Our target today is a DUF393 domain-containing protein from bacteria, and we are trying to improve an antibody Fv against it. Every structure and every verdict you hear is a prediction model's opinion of the interface, not a lab measurement. Residues are numbered straight along each chain shown.

The target reads: MKPVLIYDHNCAFCRRWVARFKRWDRRDAVALLPLQDPAAPGLARRGVEELRKAVHLVTSDGRVFSGARAVREVCRYLPGGRLIRLCFSLPGVMPLAERAYGWISRRYGPVKD
The starting heavy and light chains, HC and LC, read: VH: QVQLVESGGGVVQPGRSLRLSCAASGFTDYPYLMHWVRQAPGKGLEWVAVIIILSGSTSYIESVKGRFTISRDNSKNTLYLQMNSLRVEDTAVYYCALRPVGGGLGFSNWGQGTLVTVSS VL: DVVMTQSPLSLAVTLGQPASISCRSTQSLLVYNGVSALNWFQQRPGQSPRRLIYKASNRDSGVPDRFSGSESGTDFTLKISRVEAEDVGLYYCMQGITEAPTFGQGTKVEIK

A model of the two together, with the target as the first chain:
Amino acid sequence: MKPVLIYDHNCAFCRRWVARFKRWDRRDAVALLPLQDPAAPGLARRGVEELRKAVHLVTSDGRVFSGARAVREVCRYLPGGRLIRLCFSLPGVMPLAERAYGWISRRYGPVKD
Amino acid sequence: QVQLVESGGGVVQPGRSLRLSCAASGFTDYPYLMHWVRQAPGKGLEWVAVIIILSGSTSYIESVKGRFTISRDNSKNTLYLQMNSLRVEDTAVYYCALRPVGGGLGFSNWGQGTLVTVSS
Amino acid sequence: DVVMTQSPLSLAVTLGQPASISCRSTQSLLVYNGVSALNWFQQRPGQSPRRLIYKASNRDSGVPDRFSGSESGTDFTLKISRVEAEDVGLYYCMQGITEAPTFGQGTKVEIK
């Protein structure tokens, strides 16, 4: 079963990011789901407020990753993404990526509909 | 093409139990929910329960909470509805139905239904 | 809870004539930009339901183009441009904005 990437469809930055991701995902290996879909909270076992804070990935076995960790995990399904994911395994890289994600999310995060 | 086949219906007395099964085949790799929907004789459709396959999250219509349990056996691709403490008003044809995740999609696939009759 | 109200509950139509079924929701069914979670189902006599329309106006695979759906706010309409004998049966609208969907009461379509 395909993993599911949950994103904020009411966020213009998020939609642009997802469009780039979709072009990269040439094999259509990852399903995309707006957090506005009624299935999203139950799928991620997260409230809507938590889903708005960061992108979420629900893996094929039901594990849930958010933010930079979701970005890291989703790369395993993309062309060339295994190399990128390997770079996230280096010491210090994940803490840096988490801080960068937080900064980007605060500056470009979702606005109200 | 997803195919759904219900079984396990029958005639039972009030207070008894039945277990419905829904055998599913032809699954896609796209995320989906499995539902039970019932229709009393001569009446409309009524949603009963849902399970979200990836997460295992479940929900029930209020009238069956505490009495019915929806579950799935991943190894057999089989959906179950355990119905305990059955009442006459639970008499209906029970359908299993598949709902793809996304965009307000409705039930794309329905089984043929299985009749449950609760009477003395 | 989201309540779906259908009108009429029974409809007798002459073959070849148009038919129209209305469905009203107590809440907006918009999920996100431009997408309404309104579904129409057909249940022929003695059969299980089948989906006709999803997202208020999209025909499902294999559904004839004489079926169409439209919306205006919380009001939704299923139209059959020319009723055929095989169109006899029950028609239901259903909201999909919640995990626990709800159905309208159903509309029985008959040939007079």
């Amino acid at each position: 079963m395909k993993p599911v990437l949950i994103y904020d469809h009411n966020c213009a930055f998020c939609r642009r990011w997802v469009a780039r991701f979709k072009r990269w995902d040439r094999r259509d290996a990852v399903a995309l789901l707006p957090l506005q879909d009624p299935a999203a909270p139950g799928l991620a076992r997260r409230g809507v407020e938590e889903l708005r804070k960061a992108v979420h990935l629900v893996t094929s076995d039901g594990r849930v990753f958010s933010g930079a960790r979701a970005v890291r995990e989703v790369c395993r399904y993309l062309p060339g993404g295994r190399l990128i994911r390997l770079c996230f395994s280096l010491p210090g890289v994940m803490p840096l990526a988490e801080r960068a994600y937080g900064w980007i999310s605060r500056r470009y995060g979702p606005v109200k509909d | 093409q997803v195919q759904l086949v219900e079984s396990g219906g029958g005639v039972v007395q009030p207070g008894r139990s039945l277990r419905l099964s829904c055998a599913a085949s032809g699954f896609t790799d796209y995320p989906y929910l499995m539902h039970w929907v019932r229709q009393a004789p001569g009446k409309g459709l009524e949603w009963v329960a849902v399970i979200i396959i990836l997460s295992g999250s479940t929900s029930y219509i209020e009238s069956v909470k505490g009495r019915f349990t929806i579950s799935r056996d991943n190894s057999k691709n089989t959906l179950y509805l355990q119905m305990n403490s059955l009442r006459v008003e639970d008499t209906a044809v029970y359908y299993c139905a598949l709902r793809p995740v996304g965009g307000g999609l409705g039930f794309s696939n329905w089984g043929q239904g299985t009749l449950v009759t609760v009477s003395s | 809870d989201v309540v779906m109200t259908q009108s009429p509950l029974s409809l007798a139509v002459t073959l070849g004539q148009p038919a129209s079924i209305s469905c009203r929701s107590t809440q907006s069914l918009l999920v996100y930009n431009g997408v309404s979670a309104l579904n129409w189902f057909q249940q022929r006599p003695g059969q299980s339901p089948r989906r006709l329309i999803y997202k208020a106006s999209n025909r499902d695979s294999g559904v004839p183009d004489r079926f169409s759906g439209s919306e205006s706010g919380t009001d939704f309409t299923l139209k059959i441009s020319r009723v055929e004998a095989e169109d006899v049966g029950l028609y239901y609208c259903m909201q999909g904005i919640t995990e626990a969907p709800t159905f309208g009461q159903g509309t029985k379509v008959e040939i007079k």

In the starting model, the heavy chain does most of the touching. In CDR-H1, HC D29 pairs backbone to backbone with target K2, while HC Y30 and P31 rest on target A31. In CDR-H2, HC I52, I53 and L54 cover target M1, G42 and L43, and the side chains of HC S55 and S57 hydrogen-bond to the backbone of target G42. In CDR-H3, HC V101 sits on target L33 and A39. The light chain adds LC Y32, against target H9, P34 and Q36. In each round we mutate the running best and compare the result with it.

Round 1 is LC I97->R, in CDR-L3. It is far superior by the score and becomes the running best. Yet both the old isoleucine and the new arginine only graze target P38, so the local contacts don't explain the jump. Elsewhere in the model, HC R99 gains a salt bridge with target D37, though why it does so is unclear.

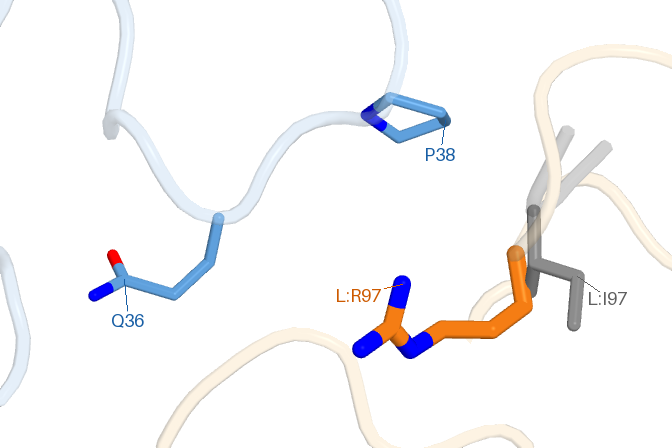
LC I97->R near target Q36 and P38, with the old side chain in gray, the new one in orange and the target in blue. Each close-up shows one of several predicted models, with close polar atoms joined by dashes; a bond that most other predictions lack is treated as absent in the text.

Round 2 pairs two CDR-H2 mutations, HC L54->Q and HC S55->M. Together they are expected to hurt, so the running best stays. Q54 keeps target M1 and L43 but loses V58 and S60. M55 gains contact with target G62 but gives up both of serine's hydrogen bonds, to G42 and R45. Lost polar contacts probably contribute, though the pair can't be separated.

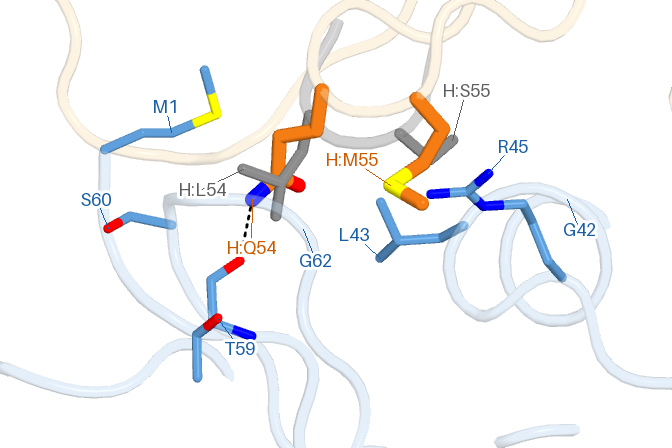
HC L54->Q and HC S55->M beside target M1, G42, L43, R45, T59, S60 and G62.

Round 3 is HC L54->I alone. By the score it is level with the running best, which we keep. Leucine touches target M1, L43, V58 and S60; isoleucine holds only the first two. HC Y30 gains a hydrogen bond to target D28 while HC S57 loses its own to G42. Isoleucine is just as greasy, which may be why little changes.

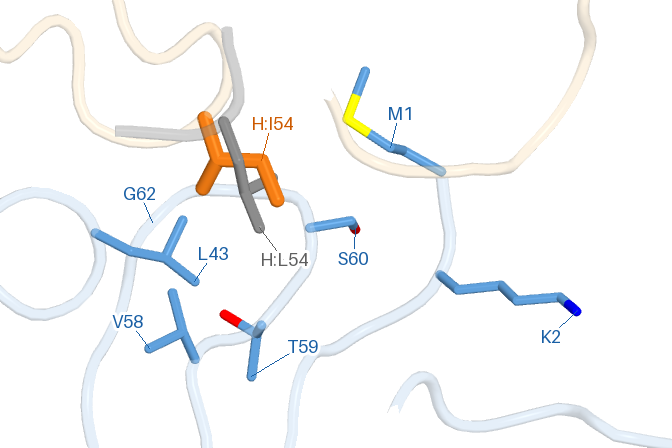
HC L54->I beside target M1, K2, L43, V58, T59, S60 and G62.

Round 4 is HC L54->P, and it too comes out about even, so nothing carries forward. Proline keeps only target M1 of leucine's four neighbors. In the same model HC D29 gains a salt bridge with target K2 and HC Y30 a hydrogen bond to D28, which may offset the loss.

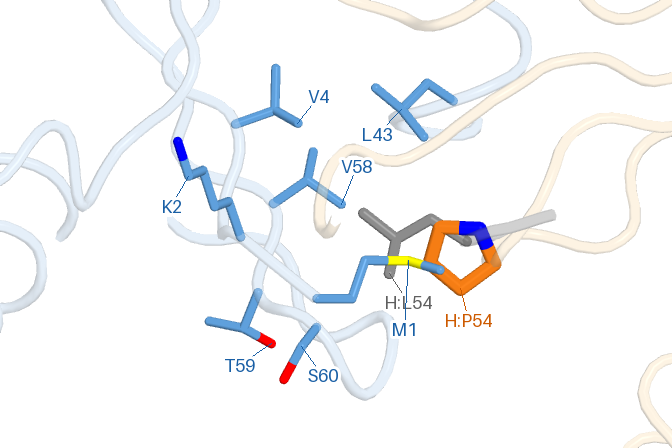
HC L54->P beside target M1, K2, V4, L43, V58, T59 and S60.

Round 5 combines HC T28->G and HC Y30->E in CDR-H1. The pair is superior by the score, and both mutations enter the running best. Position 28 has no steady target contact before or after. At position 30, tyrosine lies on target K2 and A31; glutamate leaves A31 but forms a salt bridge with K2. That opposite charge plausibly helps, even with target D28, also acidic, close by. Still, the two mutations were never tested apart.

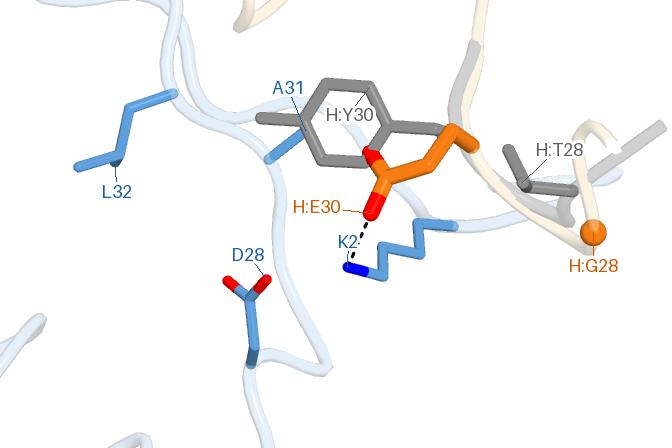
HC Y30->E and HC T28->G beside target K2, D28, A31 and L32.

Round 6 is HC V101->I, in CDR-H3. The score hardly moves, and valine stays. Both side chains sit on target V4 and L33. One greasy residue replaces another only slightly larger, so a flat result is unsurprising.

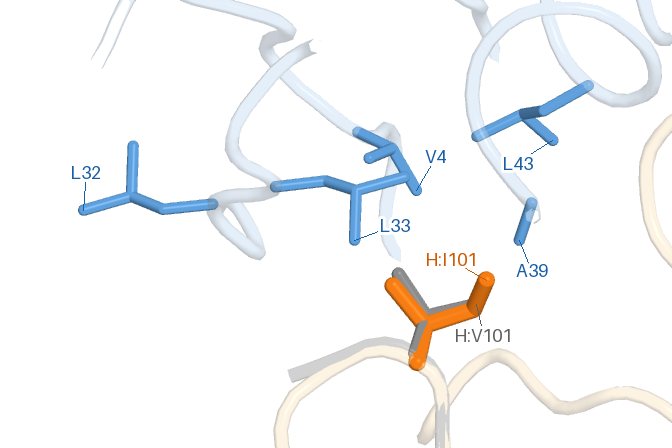
HC V101->I beside target V4, L32, L33, A39 and L43.

Round 7 joins HC P31->E with LC T98->V. It is expected to hurt badly, and we discard it. In the running best, HC P31 nestles against target M1, V4 and A31, whereas LC T98 only brushes P38. With both mutations, the model no longer places the interface with confidence, so there are no new contacts to read. A charge in that greasy spot is a likely problem, but the light-chain change came along with it.

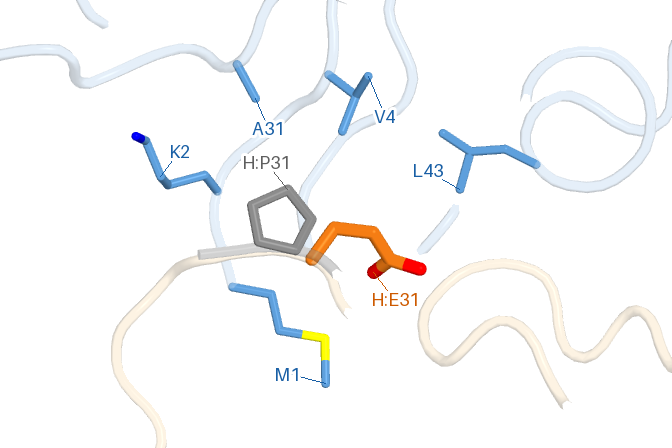
HC P31->E beside target M1, K2, V4, A31 and L43.

Round 8 brings back HC V101->I, now with LC Y32->F in CDR-L1. It is neither superior nor inferior by the score, and the running best stands. Phenylalanine keeps all of tyrosine's neighbors, target H9, P34 and Q36, and isoleucine again matches valine. The aromatic ring seems to do the work at LC 32; the hydroxyl looks dispensable in this pairing.

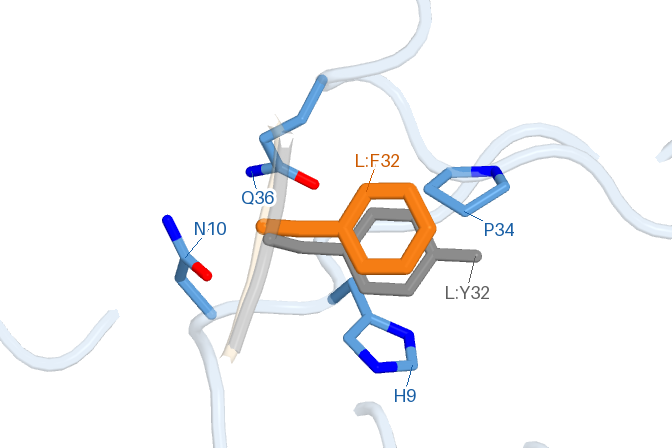
LC Y32->F beside target H9, N10, P34 and Q36.

Round 9 tries HC S55->K with LC N33->F. The combination is inferior by the score, so neither is kept. K55 keeps its backbone hydrogen bond to target R45 and gains one to the backbone of G62, but loses serine's bond to G42 and puts its positive charge near R45's. On the light chain, F33 picks up target N10 and R15. Like charges facing each other may be the cost, though the prediction judges only the pair.

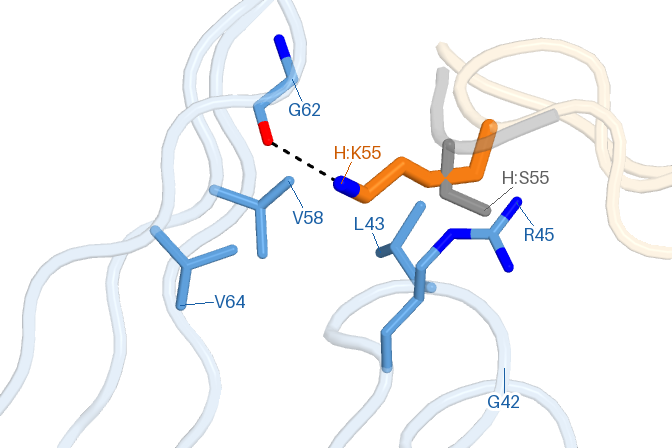
HC S55->K beside target G42, L43, R45, V58, G62 and V64.

Round 10 is LC N33->E on its own. It makes no real difference by the score, and asparagine stays. Asparagine has only faint contact with target H9 and N10, and glutamate has none that lasts. Where so little is touching, there is little to lose.

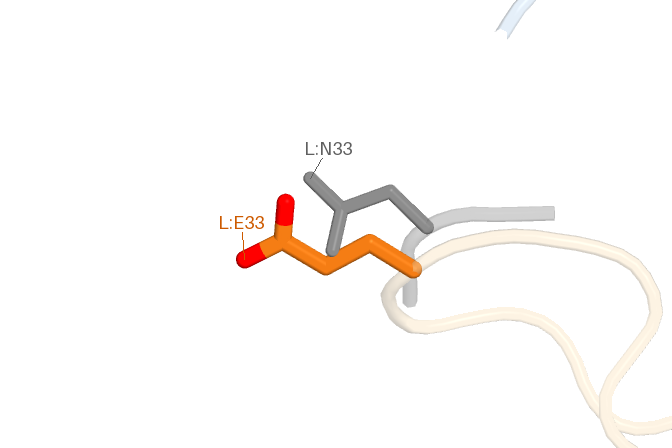
LC N33->E, with no target residue close enough to be drawn.

Round 11 returns to HC L54->I, this time with G28 and E30 in place. Again it lands level with the running best, and leucine remains. Isoleucine keeps target M1 and L43 and drops V58 and S60, and HC S57 again loses its hydrogen bond to G42. The swap looks as neutral here as it did before.

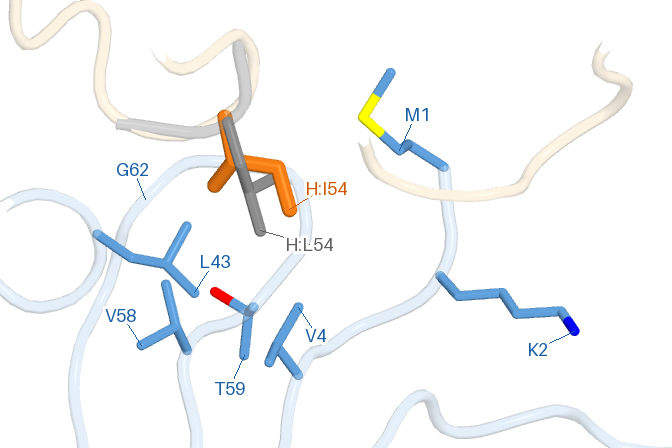
HC L54->I beside target M1, K2, V4, L43, V58, T59 and G62.

Round 12 puts HC D29->E together with LC T98->R. The score barely shifts, so we carry neither forward. E29 retains the backbone pairing with target K2 and its contact with M1, losing only the packing against K2. R98, like threonine, just skims P38. Charge is unchanged at HC 29, which fits a quiet result.

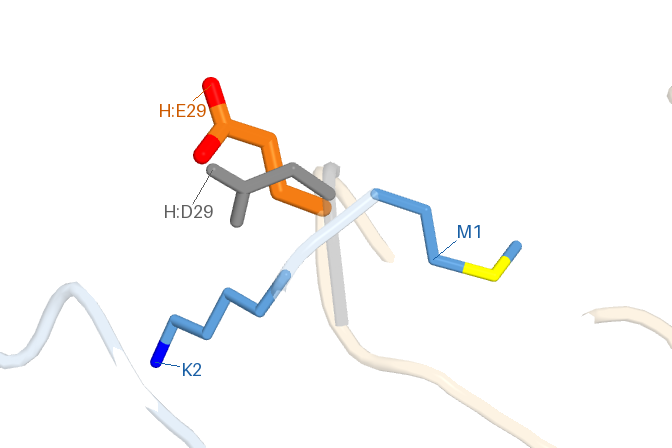
HC D29->E beside target M1 and K2.

Round 13 couples HC P31->D with HC L105->Y. It is far inferior by the score, and the running best holds. Before the change, P31 sits on target M1, V4 and A31, and L105 on D37. Afterwards the model again loses confidence in the whole arrangement. An acid among greasy neighbors is a reasonable suspect, but L105->Y shares the blame.

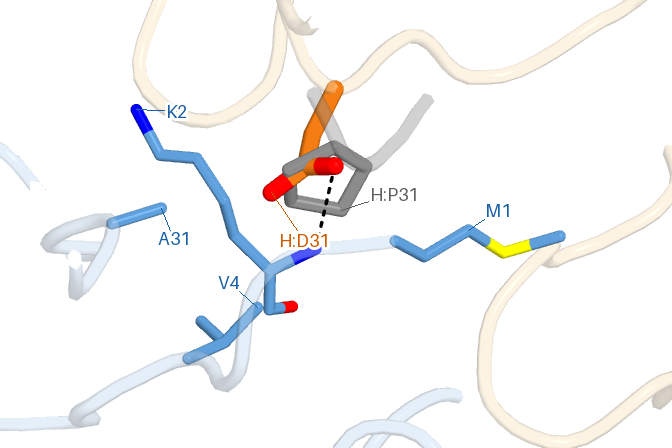
HC P31->D beside target M1, K2, V4 and A31.

Round 14 is HC L33->A, in CDR-H1. This single mutation is expected to hurt severely, so leucine stays. Leucine rests on target A39; alanine is too short to keep any steady contact. HC P31 also loses M1, and HC S57 its hydrogen bond to G42. Lost greasy bulk is the simplest explanation.

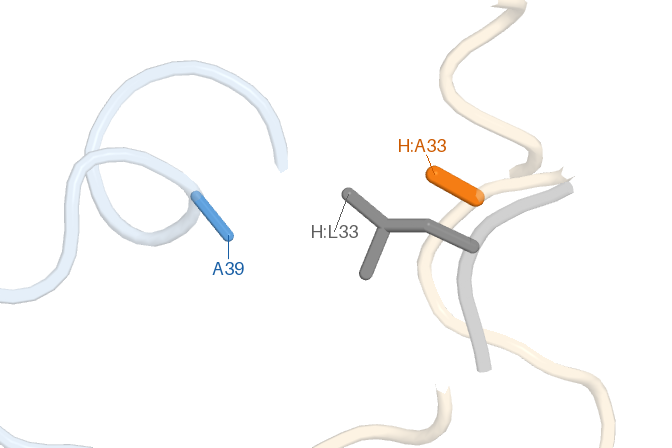
HC L33->A beside target A39.

That closes the series. The best design is the one from round 5, carrying LC R97, HC G28 and HC E30, and it is predicted to be far superior to the start.

The final chains read: VH: QVQLVESGGGVVQPGRSLRLSCAASGFGDEPYLMHWVRQAPGKGLEWVAVIIILSGSTSYIESVKGRFTISRDNSKNTLYLQMNSLRVEDTAVYYCALRPVGGGLGFSNWGQGTLVTVSS VL: DVVMTQSPLSLAVTLGQPASISCRSTQSLLVYNGVSALNWFQQRPGQSPRRLIYKASNRDSGVPDRFSGSESGTDFTLKISRVEAEDVGLYYCMQGRTEAPTFGQGTKVEIK

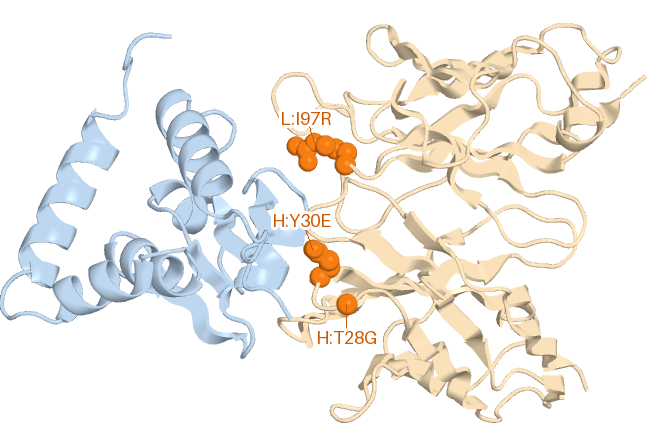
The whole final complex, target pale blue and binder pale orange, with the side chains that differ from the start as orange spheres.

So what does this target want from a binder? The predictions favor a greasy heavy-chain core. HC L33 needs its bulk against target A39. HC P31 fits among M1, V4 and A31, and acids there fail in both pairings tried. HC V101 can be valine or isoleucine, and HC L54 accepts isoleucine or proline; glutamine was tried only alongside S55->M.

Around that core, polarity should match. An acid at HC 30 suits target K2, though its benefit isn't separated from T28->G. A small serine at HC 55, bonded to G42 and R45, looks worth keeping: methionine and lysine both came with losses, each beside a second mutation. On the light chain, keep an aromatic ring at 32 and arginine at 97, whose large predicted gain still lacks a clear contact to explain it. And avoid spending effort on LC 33 with glutamate, where the model sees almost nothing to gain.